# A helical minibinder against a Clostridium ferric uptake regulator

The binder covered a surface near the N-terminus of Fur, the ferric uptake regulator from Clostridium: the opening helices, their flanking loops, and a strip of hydrophobic side chains edged with charges. The binder itself was a 71-residue minibinder that presented two helices to this surface.

Target sequence: MKKKTTDISNLSEKLISNGYKITKQRCEIIKAIYENSVHMNADEIYKKVKHKKIGLSTVYRNLMILETVGIIKRINAANTSYYELQSIGEIDIHAKCIRCNKIVDIKKEKLEENAKKLIKNIKQERGSIINSASIVLSVICEKCKSEIILNRNSNKGRDG

Starting binder: SEEERKKLRLLIFARGLEFLLQADEQLQRELAKAKAKGDPKKAKEVREEFKEMFKKRARFFNKLMEEVYNQ

Structure prediction before any mutation:
């Protein structure tokens, strides 16, 4: 099974086509995101790059630019945003809890494989190619599920 | 080992970024020369030459990463 790959050719094309320079600060931010296999928020990215004298405001500014040109994607959850590299041809799958609105950790490998099969079974429209897909799962996280179960059990009183 | 493959992919990615950075710095120097001479036709030629170089080299690094992912 193939893992997701980052398309380096896409990085240069998107920056140059949108009139942006390829700067050392941007490269350090991109590298920090690439090194991690999990979603990172801006503070986590900042901690990885601050030894390169890259300030927090610079991190936010570059994240906005990188998202705008399509090099990274932003996932809004609860009270923060997470970032990851955008891959062409990849299926973006993430889950959010409908009760607490937090990002839920899920095993993506089987979901991505099955989603690719589904997309292959969808007939391509004439003159169109499916480039990417985004799937957002609405779930109930383990904590919220436990709260629901506790409420059901406390409502199971004896008949009087 | 999977840890060695992860390190190799990171090295390839970092080398790709270093190349793009160095090539962009050279592009900016060449554009500054064309601007100093007031030669917009040369500036356009320089941009197109570097654009094609960026594409070819970036594809090379991407193919290397894909090969490591598929092993």
């Amino acid at each position: 099974m193939k893992k997701k790959t980052t398309d380096i050719s896409n990085l240069s094309e998107k920056l140059i086509s949108n009139g942006y320079k390829i700067t050392k600060q941007r490269c350090e931010i991109i590298k920090a995101i690439y090194e991690n296999s999990v979603h990172m928020n801006a503070d986590e990215i900042y901690k990885k790059v601050k030894h390169k004298k890259i300030g927090l405001s610079t991190v936010y500014r570059n994240l906005m630019i990188l998202e705008t040109v399509g090099i990274i994607k932003r996932i809004n959850a609860a009270n923060t945003s997470y970032y990851e590299l955008q891959s062409i041809g990849e299926i973006d799958i993430h889950a959010k809890c409908i009760r607490c609105n937090k990002i839920v950790d899920i095993k993506k490998e089987k979901l991505e494989e099955n989603a690719k099969k589904l997309i292959k079974n969808i007939k391509q429209e004439r003159g169109s190619i499916i480039n990417s897909a985004s799937i957002v799962l609405s779930v109930i996280c383990e904590k919220c599920k436990s709260e629901i179960i506790l409420n059901r059990n406390s409502n199971k009183g004896r008949d009087g | 080992s999977e840890e060695e493959r992860k390190k190799l992919r990171l090295l390839i990615f970092a080398r790709g970024l270093e190349f793009l950075l160095q090539a962009d710095e050279q592009l900016q120097r060449e554009l500054a020369k064309a601007k100093a001479k007031g030669d917009p036709k040369k500036a356009k030629e320089v941009r197109e030459e570097f654009k094609e170089m960026f594409k070819k080299r970036a594809r090379f690094f991407n193919k290397l990463m894909e090969e490591v992912y598929n092993q």

All structures were predicted, and each effect on binding was a computational judgment of the modelled interface, with nothing measured. Every design was made from, and compared with, the best one so far, called the reference.

## The ends and middle of the interface

The first design changed leucine 21 to alanine, glutamine 28 to histidine and asparagine 62 to aspartate, and it was far more likely to bind, by the model. On the binder's first helix, Ala21 kept the contact with target Lys24 but gave up Thr23, while His28 lay against target Lys21 as the glutamine had. On the second helix, Asp62 retained the hydrogen bond to the target's Ile8 backbone and added bonds to the backbone and side chain of Ser9. A carboxylate suits such a site at the start of a helix, which may have offset the like charge of target Asp7. No single mutation could take the credit, and all three went into the new reference.

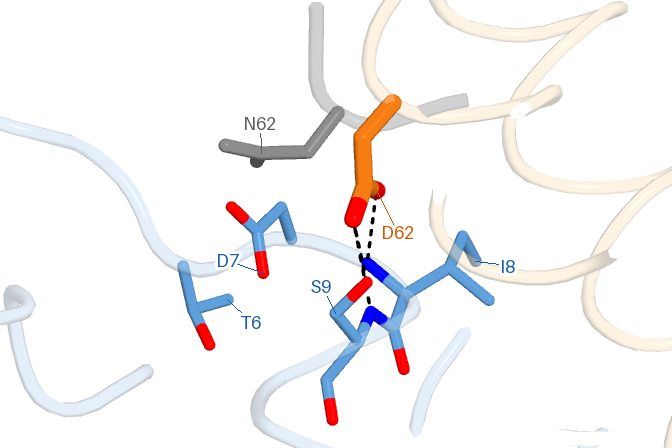
Asparagine 62 to aspartate beside target Asp7, Ile8 and Ser9, with the old side chain gray, the new one orange and target residues blue. These views use one predicted model apiece and draw its polar contacts as dashes; the description keeps to bonds found in a majority of the models.

Changing leucine 17 to glutamate was strongly disfavored by the calculation. Midway along the first helix, the leucine had rested on target Cys27, Ile30 and Lys31; with glutamate, the binder could not be placed reliably. Burying a charge on this largely nonpolar patch probably cost more than the lysine could repay.

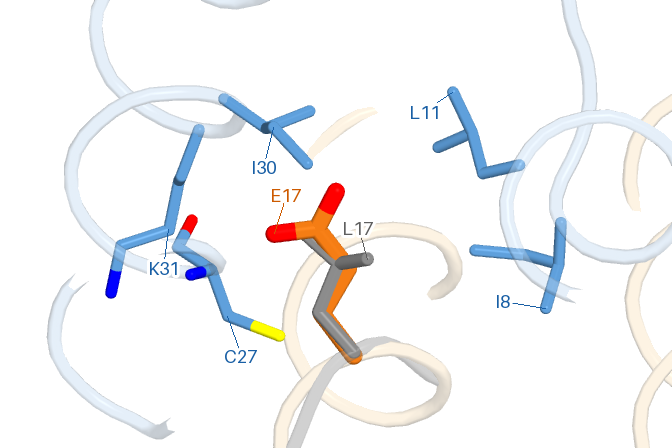
Leucine 17 to glutamate, overlaid on the earlier pose near target Cys27, Ile30 and Lys31.

Glycine 16 to threonine was predicted to diminish binding sharply. The glycine had only grazed target Ile8, and the variant had no dependable binding mode. There may have been little room for a side chain here, and threonine's branching also sits poorly in helices.

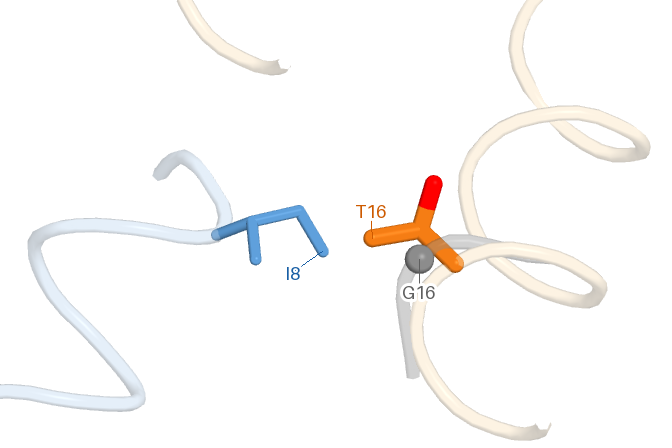
Glycine 16 to threonine, overlaid on the earlier pose beside target Ile8.

## Around the target's Ile8 and Ile22

With aspartate 62 changed to leucine, the design was much less likely to bind, by the model. Leucine's side chain could make none of the aspartate's hydrogen bonds to target Ile8 and Ser9, and no convincing complex emerged. Those bonds apparently mattered more than relieving the repulsion from target Asp7.

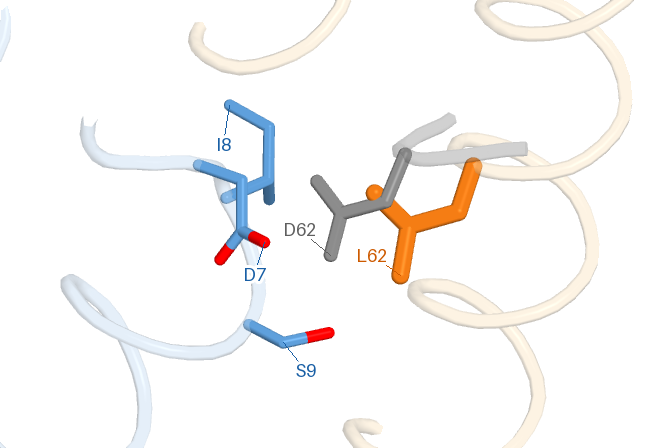
Aspartate 62 to leucine, overlaid on the earlier pose at target Asp7, Ile8 and Ser9.

The next design combined alanine 21 to methionine, alanine 58 to serine and aspartate 62 to asparagine, and the calculation heavily disfavored it. Its placement was uncertain. It put more bulk beside target Lys24 and a hydroxyl where Ala58 had fitted against target Ile8 and Ser9, and it restored the original amide at 62. Any of these could have contributed.

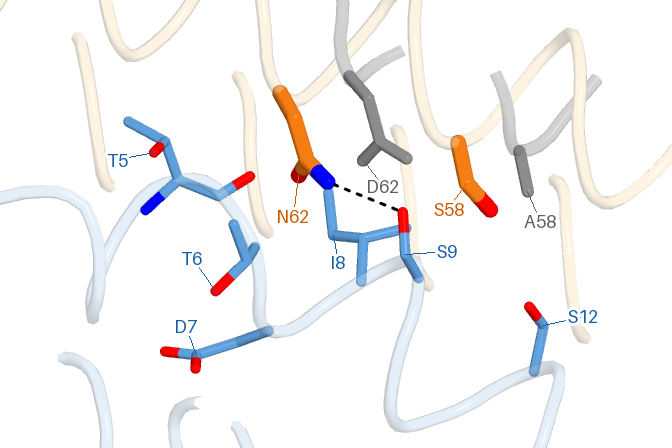
Aspartate 62 to asparagine and alanine 58 to serine, near target Asp7, Ile8 and Ser9.

Aspartate 24 to histidine was predicted to diminish binding greatly. Like the aspartate, the histidine touched target Lys21 and Ile22 and hydrogen-bonded to the Ile22 backbone, and it also reached Ile16. Elsewhere, binder Leu20 and Tyr69 picked up target Ser12 and Lys3, while Ala21 lost Lys24. The contacts did not readily explain the drop, though a small acid may better suit this lysine-flanked loop.

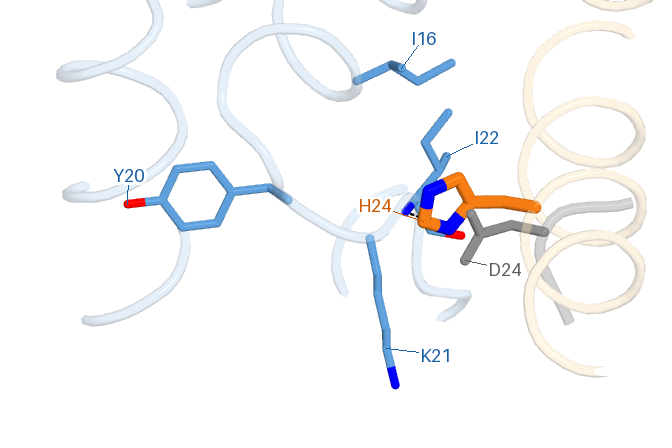
Aspartate 24 to histidine among target Ile16, Lys21 and Ile22.

The calculation also came down hard against changing aspartate 62 to threonine. The hydrogen bond to the target's Ile8 backbone survived, but the bonds to Ser9 and the packing on Asp7 and Ile8 did not. Being polar was seemingly not enough without the carboxylate's reach and paired oxygens.

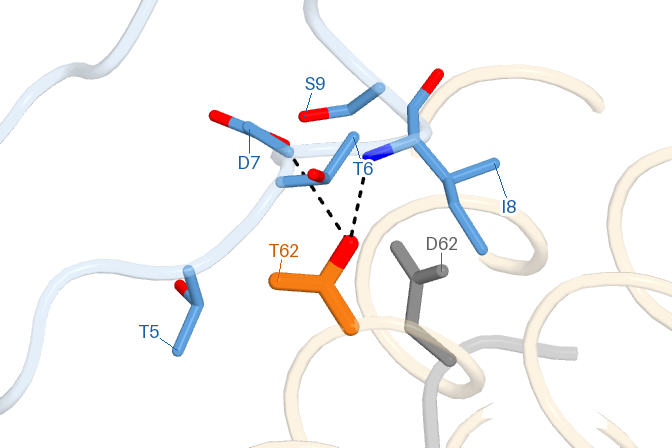
Aspartate 62 to threonine beside target Asp7, Ile8 and Ser9.

## The hydrophobic strip and its margins

Arginine 9 to tryptophan, phenylalanine 13 to isoleucine and arginine 59 to asparagine together made the design far less likely to bind, by the model. The binder's arginines had merely brushed target Tyr34 and Ser9, whereas Phe13 had nestled among target Ile8, Leu11, Ile30 and Tyr34. The variant found no reliable position. Losing the ring was the natural suspect, but it was not tested alone.

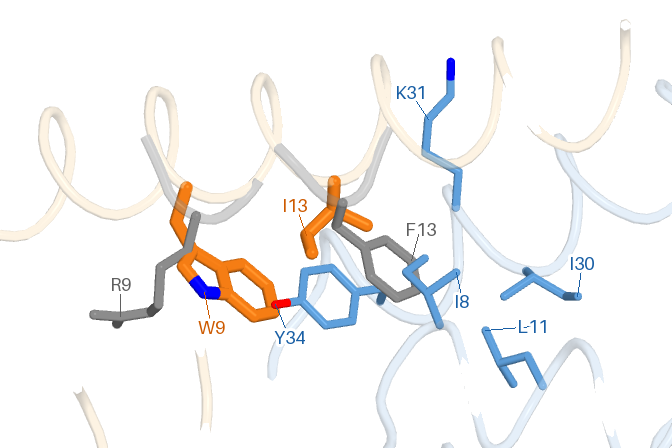
Phenylalanine 13 to isoleucine and arginine 9 to tryptophan, overlaid on the earlier pose near target Ile8, Leu11, Ile30 and Tyr34.

A design carrying glycine 16 to alanine, aspartate 24 to glutamate and glutamate 25 to glutamine was strongly disfavored by the calculation. It added a methyl beside target Ile8, lengthened the acid that had bonded to the target's Ile22 backbone, and removed the charge that had formed a salt bridge with target Lys24. Each step was chemically modest, yet together they left the docking unresolved.

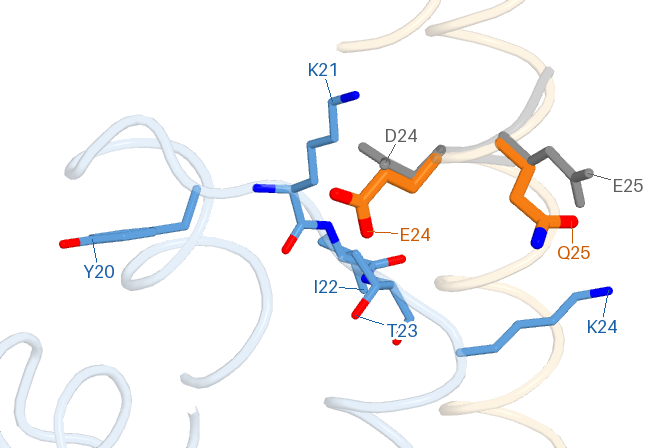
Aspartate 24 to glutamate and glutamate 25 to glutamine, overlaid on the earlier pose along target Lys21, Ile22 and Lys24.

Leucine 20 to isoleucine was predicted to diminish binding, though less severely. Leucine had spanned target Ile8 and Ile22, while isoleucine reached only Ile22. Binder Ala21 and Asp24 also lost their contacts with target Lys24 and Lys21, although Tyr69 gained one with Lys2. With volume unchanged, the position of the branch probably made the difference.

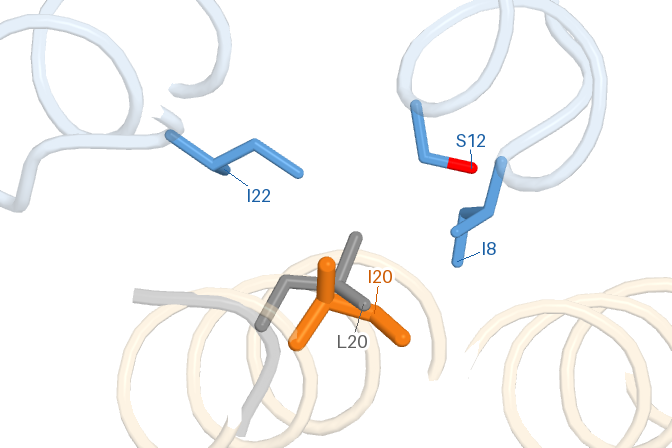
Leucine 20 to isoleucine near target Ile8, Ser12 and Ile22.

Changing arginine 9 to tyrosine, alanine 58 to phenylalanine and arginine 59 to phenylalanine left the design much less likely to bind, by the model. No trustworthy arrangement was found. Both arginines had been peripheral, but Ala58 had sat directly on target Ile8 and Ser9, where a ring may not fit. The combination left that explanation unproven.

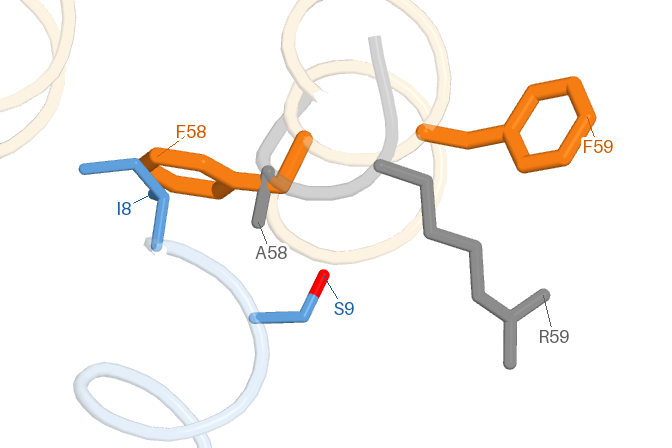
Alanine 58 and arginine 59 each to phenylalanine, overlaid on the earlier pose at target Ile8 and Ser9.

Leucine 20 to alanine, alanine 58 to proline and aspartate 62 to glutamate were jointly predicted to diminish binding steeply, and the complex became ill-defined. Alanine was presumably too short to span target Ile8 and Ile22, proline could have distorted the binder's second helix, and glutamate may have overshot the hydrogen-bonding site at target Ser9. Their effects could not be separated.

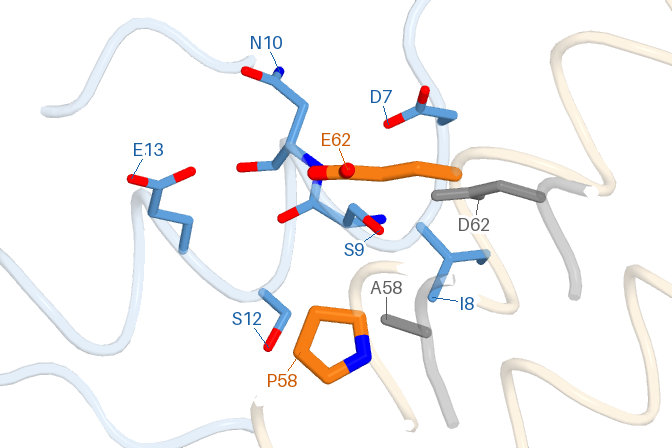
Aspartate 62 to glutamate and alanine 58 to proline, overlaid on the earlier pose near target Asp7, Ile8 and Ser9.

## Along the target helix from Lys24 to Glu35

Leucine 10 to phenylalanine was favored by the calculation. Near the start of the binder's first helix, the ring kept leucine's contacts with target Tyr34 and Glu35 and extended to Lys31, which now also formed a salt bridge with binder Glu18. The broader side chain may have supported the lysine's hydrocarbon stem, leaving its charged tip to meet the acid. This design became the reference.

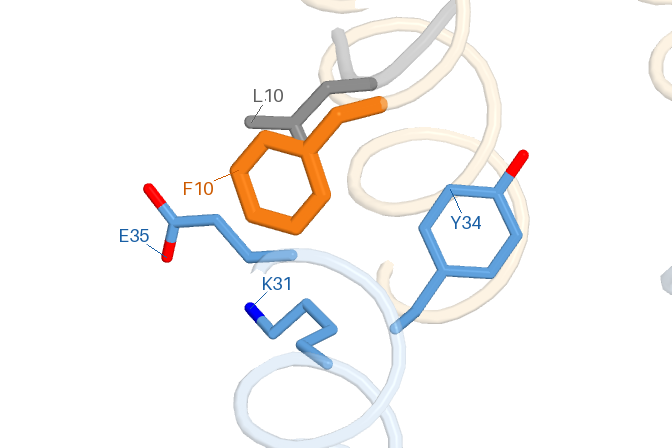
Leucine 10 to phenylalanine against target Lys31, Tyr34 and Glu35.

Changing glutamine 22 to aspartate left the design about as likely to bind as before, by the model. The glutamine had made no lasting contact, and the aspartate formed a salt bridge with target Lys24. Such a pair may earn little if water competes for both charges. The mutation was not kept.

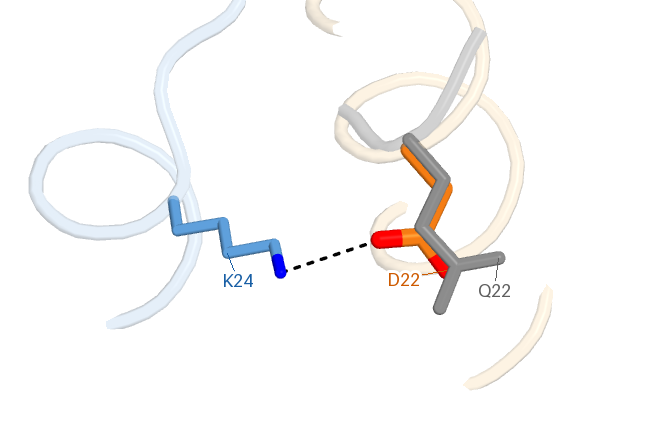
Glutamine 22 to aspartate beside target Lys24.

The calculation heavily disfavored a design with phenylalanine 13 to methionine, glycine 16 to aspartate and phenylalanine 54 to methionine. Flexible chains replaced the rings that had met the target's hydrophobic strip and Ile16, and a charge arrived beside target Ile8. The binder had no well-defined placement, and no one mutation could be blamed.

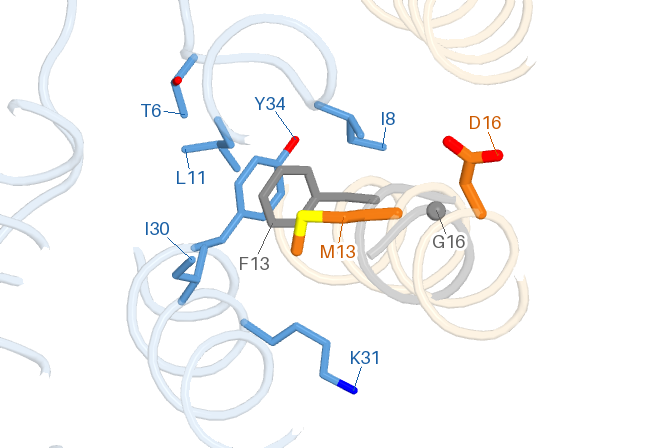
Phenylalanine 13 to methionine and glycine 16 to aspartate, overlaid on the earlier pose near target Ile8, Leu11, Ile30 and Tyr34.

Lysine 7 to arginine, phenylalanine 10 to methionine and glutamate 25 to aspartate were together predicted to diminish binding substantially. Position 7 made no persistent contact either way, and position 25 lost its light touch on target Lys24. Met10 held target Tyr34 and Glu35 but not Lys31, whose salt bridge to binder Glu18 disappeared, although binder Leu17 regained contact with it. This fitted a role for the ring at 10 without isolating it.

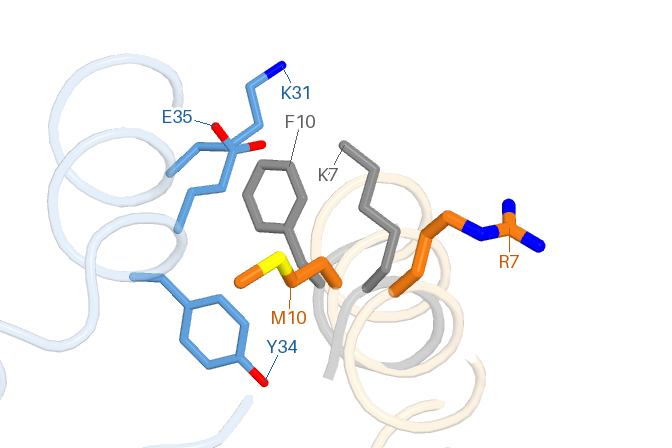
Phenylalanine 10 to methionine and lysine 7 to arginine, with target Lys31, Tyr34 and Glu35.

With leucine 17 changed to tyrosine, the design was far less likely to bind, by the model. Leucine had fitted against target Cys27 and Ile30, and tyrosine gave no credible docking. Taken with the glutamate result, this suggested a site that needed a nonpolar side chain of moderate size.

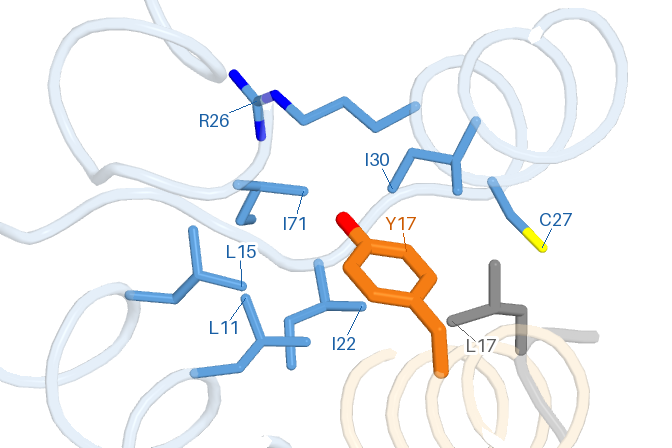
Leucine 17 to tyrosine near target Leu11, Ile22, Cys27 and Ile30.

Glutamate 18 to tryptophan was strongly disfavored by the calculation. It replaced the salt-bridge partner of target Lys31 with a large neutral ring, and the binder's position became uncertain. Lost charge, added bulk or both could have been responsible.

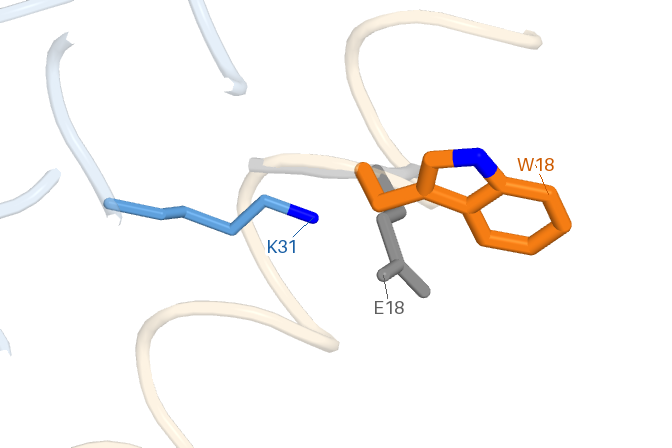
Glutamate 18 to tryptophan, overlaid on the earlier pose beside target Lys31.

Glutamate 18 to aspartate was predicted to boost binding. The shorter acid preserved the salt bridge with target Lys31, despite sitting near the like charge of target Glu28. The contacts alone did not account for the gain, though a less flexible side chain may pay less to hold the pair. This mutation was carried forward.

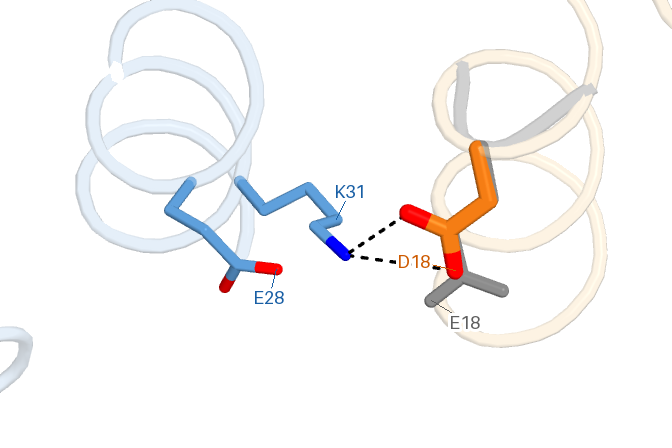
Glutamate 18 to aspartate near target Glu28 and Lys31.

## What this Fur surface asked of a binder

That last design was the best overall. It carried Phe10, Asp18, Ala21, His28 and Asp62, had a confidently modelled interface, and was far more likely to bind than the starting design, by the model.

Final binder: SEEERKKLRFLIFARGLDFLAQADEQLHRELAKAKAKGDPKKAKEVREEFKEMFKKRARFFDKLMEEVYNQ

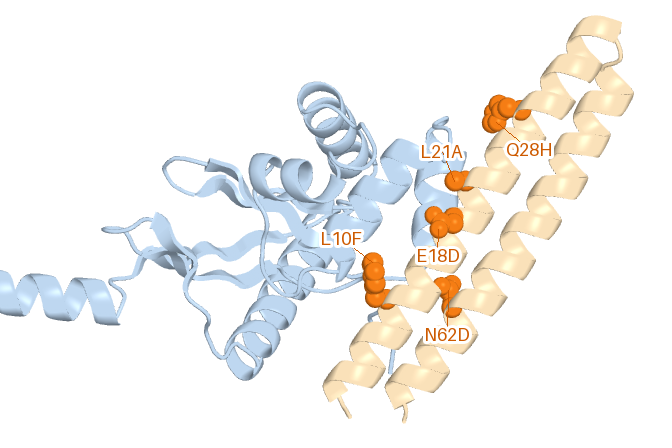
The whole final complex, with the target pale blue, the binder pale orange and side chains that differ from the start as orange spheres.

The predictions favored a closely fitted hydrophobic center: binder Leu17 on target Cys27 and Ile30, Leu20 between target Ile8 and Ile22, and Phe10 across target Lys31, Tyr34 and Glu35, with glycine at 16 beside target Ile8. Binder Phe13 on the hydrophobic strip, Phe54 on target Ile16, Ala58 at target Ile8 and Ser9, and Ala21 and His28 on the target's lysines completed the surface, though none was tested alone.

Around that center, the calculations preferred short acids in specific places: binder Asp62 at the target's Ile8 and Ser9 backbone, Asp24 at its Ile22 backbone, and Asp18 against its Lys31. They argued against charge or a large ring at 17, branching close to the backbone at 16 or 20, bulky rings at 18 or 24, and leucine or threonine at 62. A nearby like charge was tolerated where an acid had good partners, whereas an extra salt bridge from position 22 brought no predicted gain.